Tuning a nanobody against a DUF971 protein

The target, a DUF971 domain-containing protein from a Planctomycetaceae bacterium: MQSPSNIKVHKQQRVLELIWSPDDISQLPFQYVRQHCRCAVCVDEFTGKQLLDPLTIPADLDLVDVALAGNYAMKFRWSDGHDSGLFTWDHLRQISQNSDHK

The starting nanobody: QVQLQESGGGLVQAGGSLRLSCAASGTVSNIYYMGWYRQAPGKERELVAGIYSSGSTEYADSVKGRFTISRDNAKNTVYLQMNSLKPEDTAVYYCAVELRDEYSDYWYALYWGQGTQVTVSS

Predicted structure:
């Protein structure tokens, strides 16, 4: 899977920017990224049911830290205290393609 | 905007050496981390070696003792000296650069290079 060529975390806009190519740039709001977390707290691993209620995500959610998990994913630490999810490059690509945030 | 240029890849016999370079240009203040990752066909990209702004280094277990990472902060360039190369080191090697800047609109940025091929023949 192709990783983005660069990633930027925009503080004031609350946007994760993923640059896949010069003509393929995704700008994902923090709330949008947060609601797509696939960790065991957010998604039931056996049924696939979303356990996270999107309405509980604060409107003023901030992204307070990022880290690479190996070379295949990002870990995000959110201002609501949530930090258990991995976002693979494939996952980030999928949620970028399913949104109007291009 | 940051641009990364990898060089130094190629074909080499087992037991040989190569030195990879990655130069970062553009708006490159506050480089926090520079590193090398590699991806062999059909495998996930994996960390090879990294170096932090503090000078601290990290290495994958499979390359310890054979590979050495270094950086030239004046040139914003990271190097990977690869000695005692093995066929299993064959992969595309990617440069990665992390910038952290508390005072910018974007406090974090990650850039990847386009990759350079390393092929180790037996």
């Amino acid at each position: 899977m192709q990783s983005p060529s660069n990633i930027k975390v925009h503080k004031q806009q609350r946007v994760l920017e993923l640059i896949w190519s010069p003509d393929d740039i995704s700008q994902l709001p923090f709330q949008y990224v947060r609601q797509h977390c696939r960790c065991a707290v957010c998604v039931d691993e056996f049924t696939g049911k979303q356990l996270l209620d999107p309405l509980t995500i604060p409107a003023d959610l901030d992204l307070v830290d990022v880290a690479l998990a190996g070379n295949y994913a990002m870990k995000f630490r959110w201002s609501d205290g949530h930090d258990s999810g991995l976002f693979t490059w494939d996952h980030l690509r999928q949620i970028s393609q399913n949104s109007d945030h291009k | 905007q940051v641009q990364l240029q990898e060089s130094g890849g190629g074909l080499v016999q087992a037991g040989g050496s190569l030195r990879l370079s990655c130069a970062a240009s553009g708006t490159v203040s506050n480089i926090y981390y520079m590193g090398w990752y590699r991806q062999a066909p059909g495998k996930e990209r994996e960390l090879v070696a990294g170096i932090y702004s503090s000078g601290s280094t990290e290495y994958a277990d499979s390359v310890k003792g054979r590979f050495t990472i270094s950086r030239d902060n004046a040139k914003n360039t990271v190097y990977l000296q690869m000695n005692s190369l093995k066929p299993e080191d064959t992969a595309v090697y990617y440069c990665a650069v992390e910038l952290r800047d508390e005072y910018s609109d974007y406090w974090y940025a990650l850039y990847w290079g386009q990759g350079t091929q390393v092929t180790v023949s037996s």

The site centers on the target's strand segments S5 to H10 and V64 to L68, with nearby loops and helical W89. Numbering runs sequentially along each chain, without an antibody scheme. Nothing here is measured: every structure and effect is a prediction.

Each variant is compared with the reference, the best design so far. Initially that is the starting nanobody, which the model cannot place reliably on the target.

If the binder carried Y32H in CDR1 and S54D in CDR2, would its predicted binding get stronger? Neither original residue has known contacts.

Result: No, it would stay about the same. The placement remains uncertain, and the reference stands.

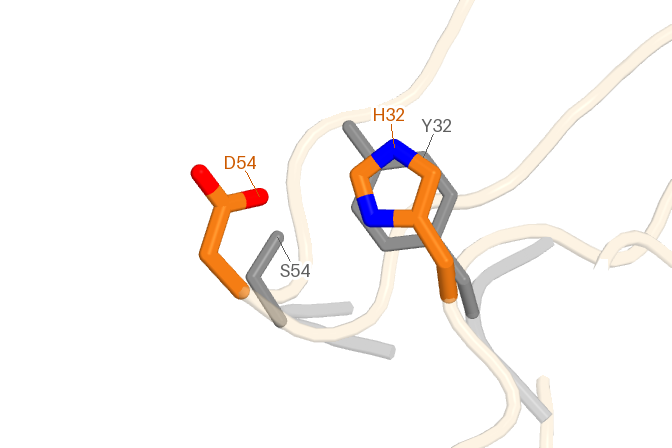
Y32H and S54D, with old side chains gray and new ones orange; target residues, blue in these close-ups, are too distant to appear. Each close-up shows one of several predicted models, with close polar atoms joined by dashes; the text follows the consensus of the predictions, so the two can differ.

Is the variant with D105V and Y108F, both in CDR3, a stronger binder? Again, there are no reliable starting contacts.

Result: No, it is predicted to be weaker. It loses a charge and a hydroxyl, but with no settled pose the cause is unclear.

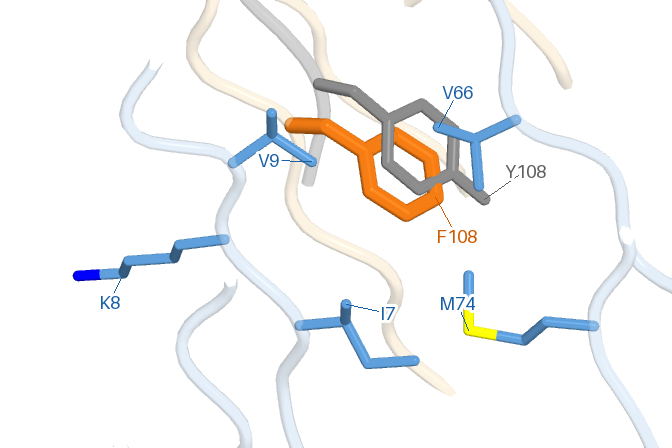
Y108F beside target I7, K8, V9, V66 and M74.

How would you describe the impact of Y106V and Y111N on binding? Both CDR3 tyrosines have unknown partners.

Result: Positive, most likely, and this becomes the reference. A credible pose appears, with V106 against target K8 and H10, and N111 hydrogen-bonded to target N6. Valine favors extended backbones and may help CDR3 lie along the target strand, though the changes are not separated.

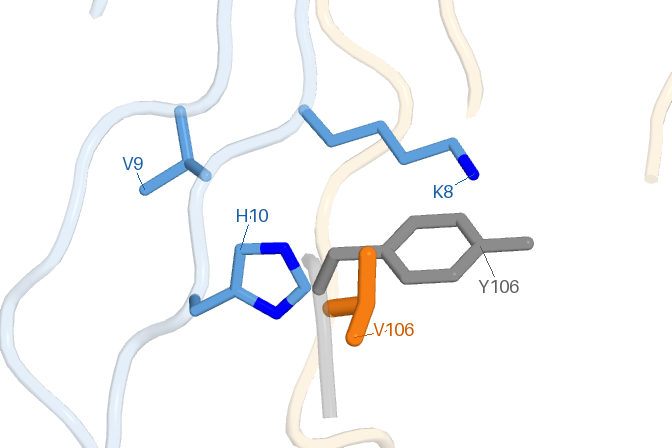
Y106V beside target K8, V9 and H10.

Is the interaction likely to be reinforced by N111L? The binder's asparagine hydrogen-bonds to target N6.

Result: No, likely undermined. The pose becomes uncertain. Leucine has no polar group to offer N6, which may contribute, though this does not show that the bond is essential.

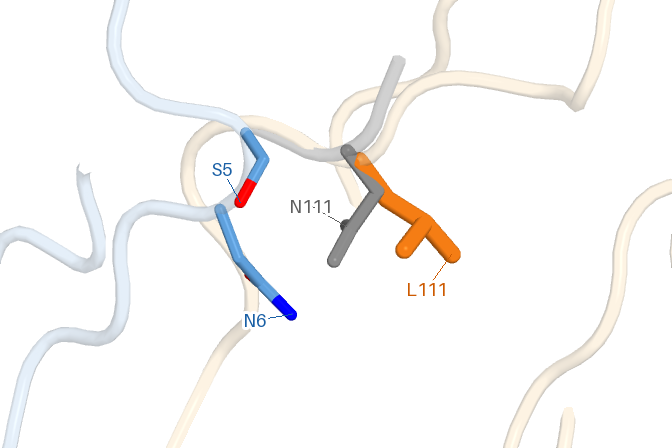
N111L near target S5 and N6.

Would E98I and R100N in CDR3 strengthen predicted binding? E98 only grazes target V66, while R100 forms a salt bridge with target D65 and hydrogen-bonds to the V66 backbone.

Result: No, it would weaken instead, and the model loses its clear placement. Short, neutral asparagine cannot replace the salt bridge, a plausible cause, although E98I may share the blame.

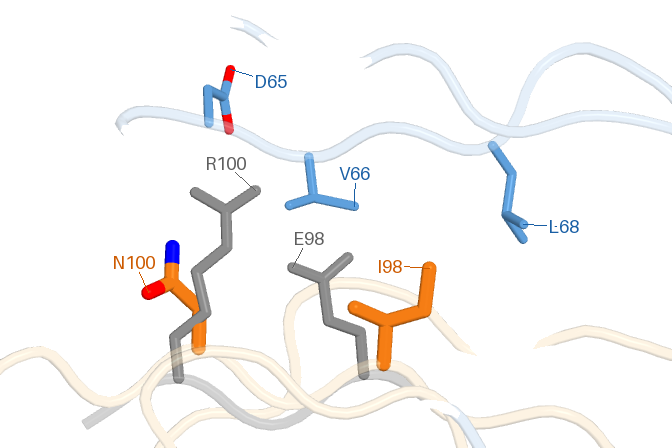
E98I and R100N near target D65, V66 and L68.

Is the E58K variant a stronger binder? This CDR2 glutamate has no consistent contact with the target.

Result: No, it is predicted to bind about as well, so the reference stays. The lysine just brushes target L68, probably too peripheral for the charge reversal to matter.

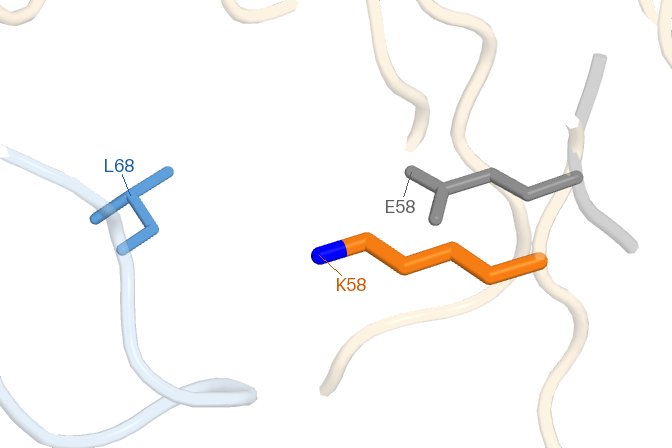
E58K near target L68.

What impact do Y108H and A109E have on binding? Y108 rests against target K8, and A109 touches target I7 and shares a backbone hydrogen bond with it.

Result: Negative, most likely. No dependable pose remains. A smaller, more polar ring and a new charge may both sit poorly along this closely paired strand.

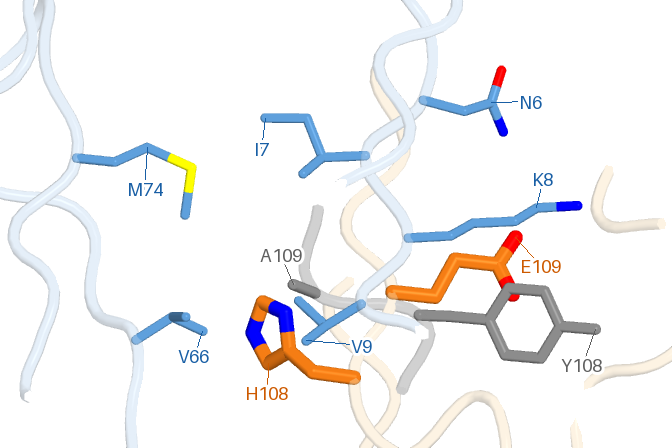
Y108H and A109E beside target N6 to V9, V66 and M74.

Are D105S and N111D likely to reinforce the interaction? D105 pairs backbone to backbone with target K11, also hydrogen-bonds to the K11 and Q12 backbone, and leans on Q12. N111 bonds to target N6.

Result: No, likely undermined, and badly. The placement becomes unreliable. Serine may be too short to hold the target's loop, while aspartate at 111 gives up the amide's hydrogen-bond donor. Either could matter.

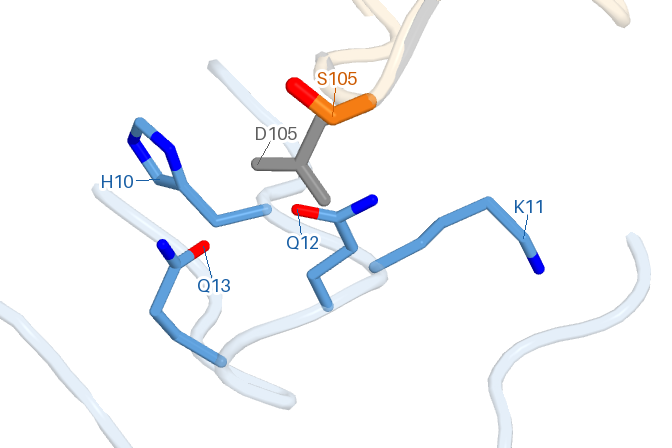
D105S beside target H10, K11, Q12 and Q13.

If the binder carried L110V, would its predicted binding get stronger? L110 shares a backbone hydrogen bond with target I7 and nestles against target I7, L68 and W89.

Result: Yes, it would get stronger, making this the reference. V110 keeps the I7 and L68 contacts but leaves W89. Binder Y108 trades target K8 for packing and backbone pairing with V9, and binder E98 reaches target L68. Binder Y37 and S104 lose contact with target L68 and K11, respectively. The compact, strand-favoring valine may let the two strands align better.

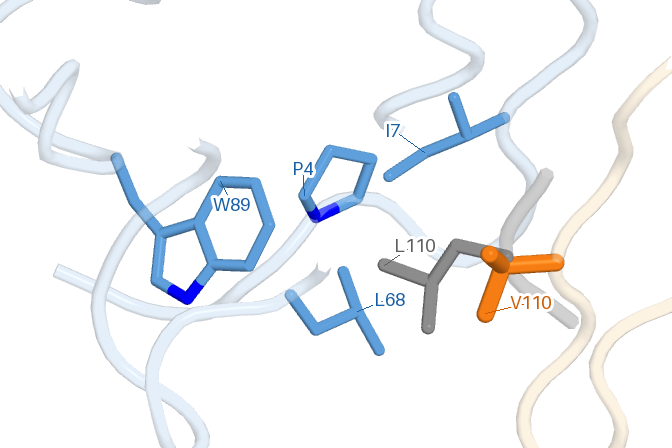
L110V among target P4, I7, L68 and W89.

Is the variant with D105N and Y108I a stronger binder? D105 holds target K11 and Q12, while Y108 pairs with the target V9 backbone and lies against V9 and V66.

Result: No, it is predicted to be much weaker, with no trustworthy pose. Asparagine keeps aspartate's shape without its charge, and isoleucine lacks the broad ring, so either feature may be important.

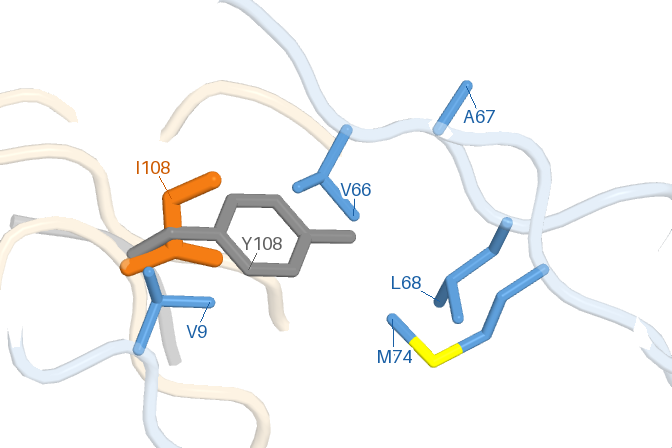
Y108I beside target V9, V66, A67, L68 and M74.

How do D105G and Y108D affect binding? The original residues again grip the target's K11–Q12 loop and its V9 and V66.

Result: Negatively, most likely. G105 only skims target V9 to K11, while D108 forms a salt bridge with target K8. Binder D101 gains another with target K11, and binder Y37 and E98 make new contacts with target L68. However, binder R100 releases target D65 and V66, and W107 leaves target L63. The new charge pairs apparently cannot repay the lost hydrogen bonds and packing.

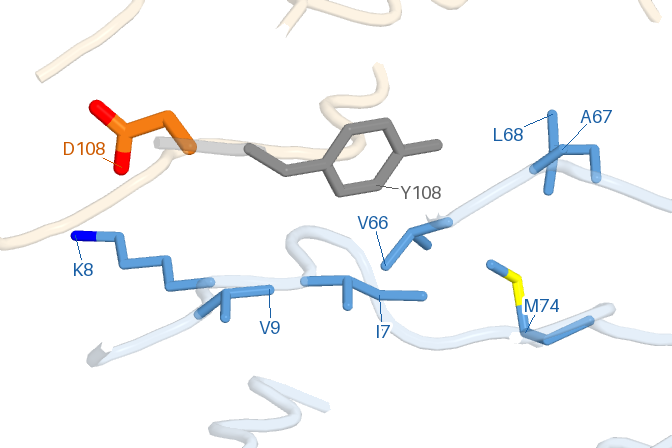
Y108D beside target I7 to V9, V66 to L68 and M74.

Is the interaction likely to be reinforced by D105V and W107V? D105 bonds to the target's K11–Q12 loop. W107 pairs with the target V9 backbone and spreads across V9, K11, L63, D65 and V66.

Result: No, likely severely undermined. The model finds no convincing placement. Valine can neither supply aspartate's side-chain hydrogen bonds nor cover tryptophan's surface, and both losses may count.

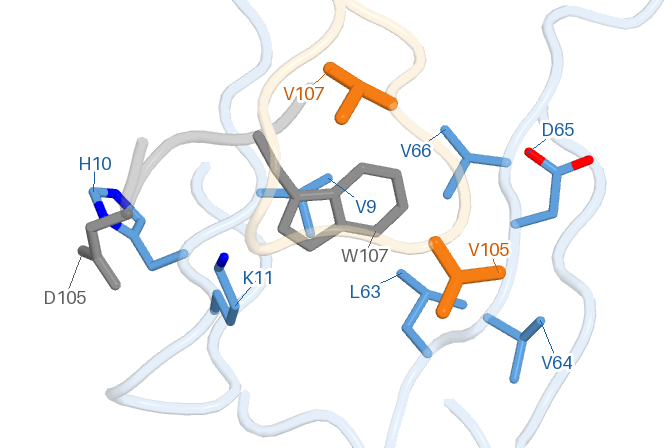
W107V and D105V, laid onto the reference pose, near target V9 to K11 and L63 to V66.

Would N30G and N111Y strengthen predicted binding? N30, in CDR1, has no lasting target contact, and N111 now only brushes target S5 and N6.

Result: Yes, it would get stronger, and this becomes the reference. The restored Y111 lies against target N6 and K8, though binder E98 leaves target L68. G30 stays out of contact. The ring's extra surface is a plausible explanation, but an indirect effect of glycine cannot be excluded.

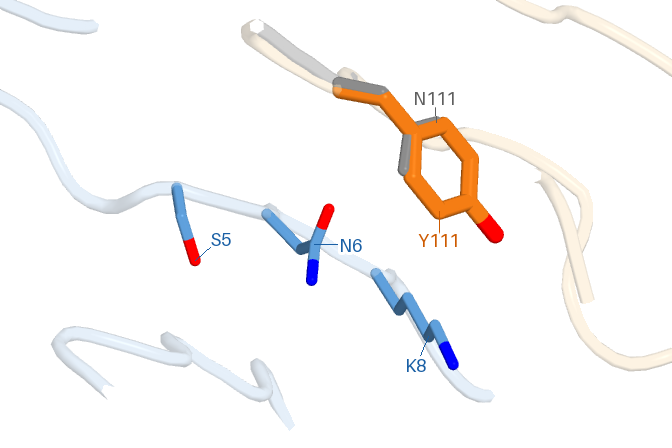
N111Y beside target S5, N6 and K8.

Is the variant with A109L and V110L a stronger binder? A109 touches target K8, and V110 pairs with the target I7 backbone while contacting I7 and L68.

Result: No, it is predicted to be weaker. Both leucines keep those contacts, but binder Y111 loses target K8 and binder W112 loses target I7. Extra bulk may displace these neighbors, consistent with the earlier preference for valine at 110.

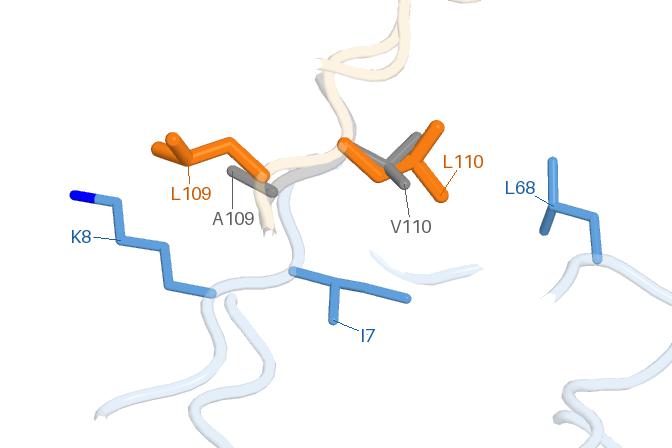
A109L and V110L beside target I7, K8 and L68.

What is the impact of V106L and Y108L on binding? V106 sits against target K8 and H10, and Y108 against target V9 and V66, with a backbone bond to V9.

Result: Strongly negative, most likely. The pose is no longer well defined. Hydrophobicity alone seems insufficient, since leucine lacks both valine's branching next to the backbone and tyrosine's flat ring.

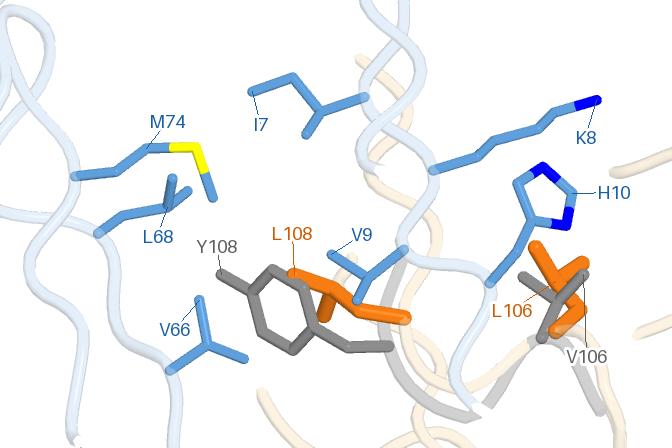
V106L and Y108L near target I7 to H10, V66, L68 and M74.

Is W107K likely to reinforce the interaction? The tryptophan pairs with the target V9 backbone and covers V9, K11 and L63 to V66.

Result: No, likely undermined. Lysine keeps the V9 and K11 contacts and hydrogen-bonds to the target L63 backbone, and binder E102 gains a bond to target K11. But the packing across L63 to V66 disappears, and binder V106 loses target H10. A thin, charged chain seems a poor substitute for the broad ring.

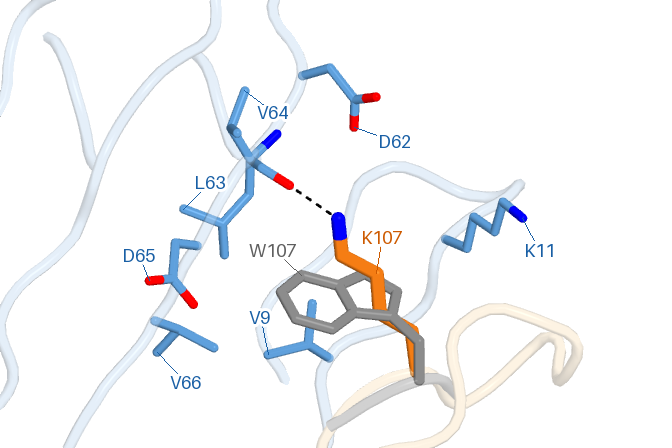
W107K near target V9, K11 and D62 to V66.

The best design overall carries N30G, Y106V and L110V, with position 111 back at tyrosine: QVQLQESGGGLVQAGGSLRLSCAASGTVSGIYYMGWYRQAPGKERELVAGIYSSGSTEYADSVKGRFTISRDNAKNTVYLQMNSLKPEDTAVYYCAVELRDEYSDVWYAVYWGQGTQVTVSS

It is predicted to bind far better than the start, with moderate confidence in the modelled interface.

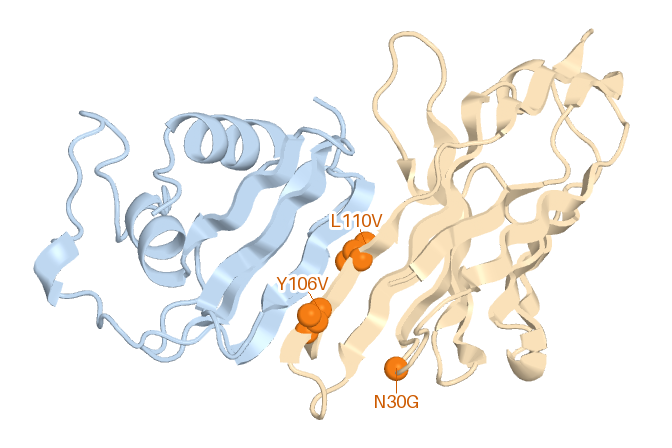
The final complex, with the target pale blue, the binder pale orange and side chains that differ from the start as orange spheres.

For this target, the predictions favor a CDR3 that runs alongside the strand, with binder residues 105, 107, 108, 110 and 112 making backbone hydrogen bonds between target S5 and K11. They favor compact valines at 106 and 110, a small alanine at 109, and aromatic W107 and Y108 over target V9 and V66, with Y111 against target N6 and K8. Binder D105 holds the K11–Q12 loop and R100 pairs with target D65. Framework W112 covers target S3 to S5, I7, L68 and W89, while framework Y37, Q39 and R45 add contacts around target Q2, S3 and N71, though none of these framework positions is varied.

The predictions argue against bulking up the compact positions, shrinking the aromatics, trading packing for new charges, or replacing D105 or R100. Support is most direct for V110 and W107, whose effects are isolated; most other preferences rest on paired changes.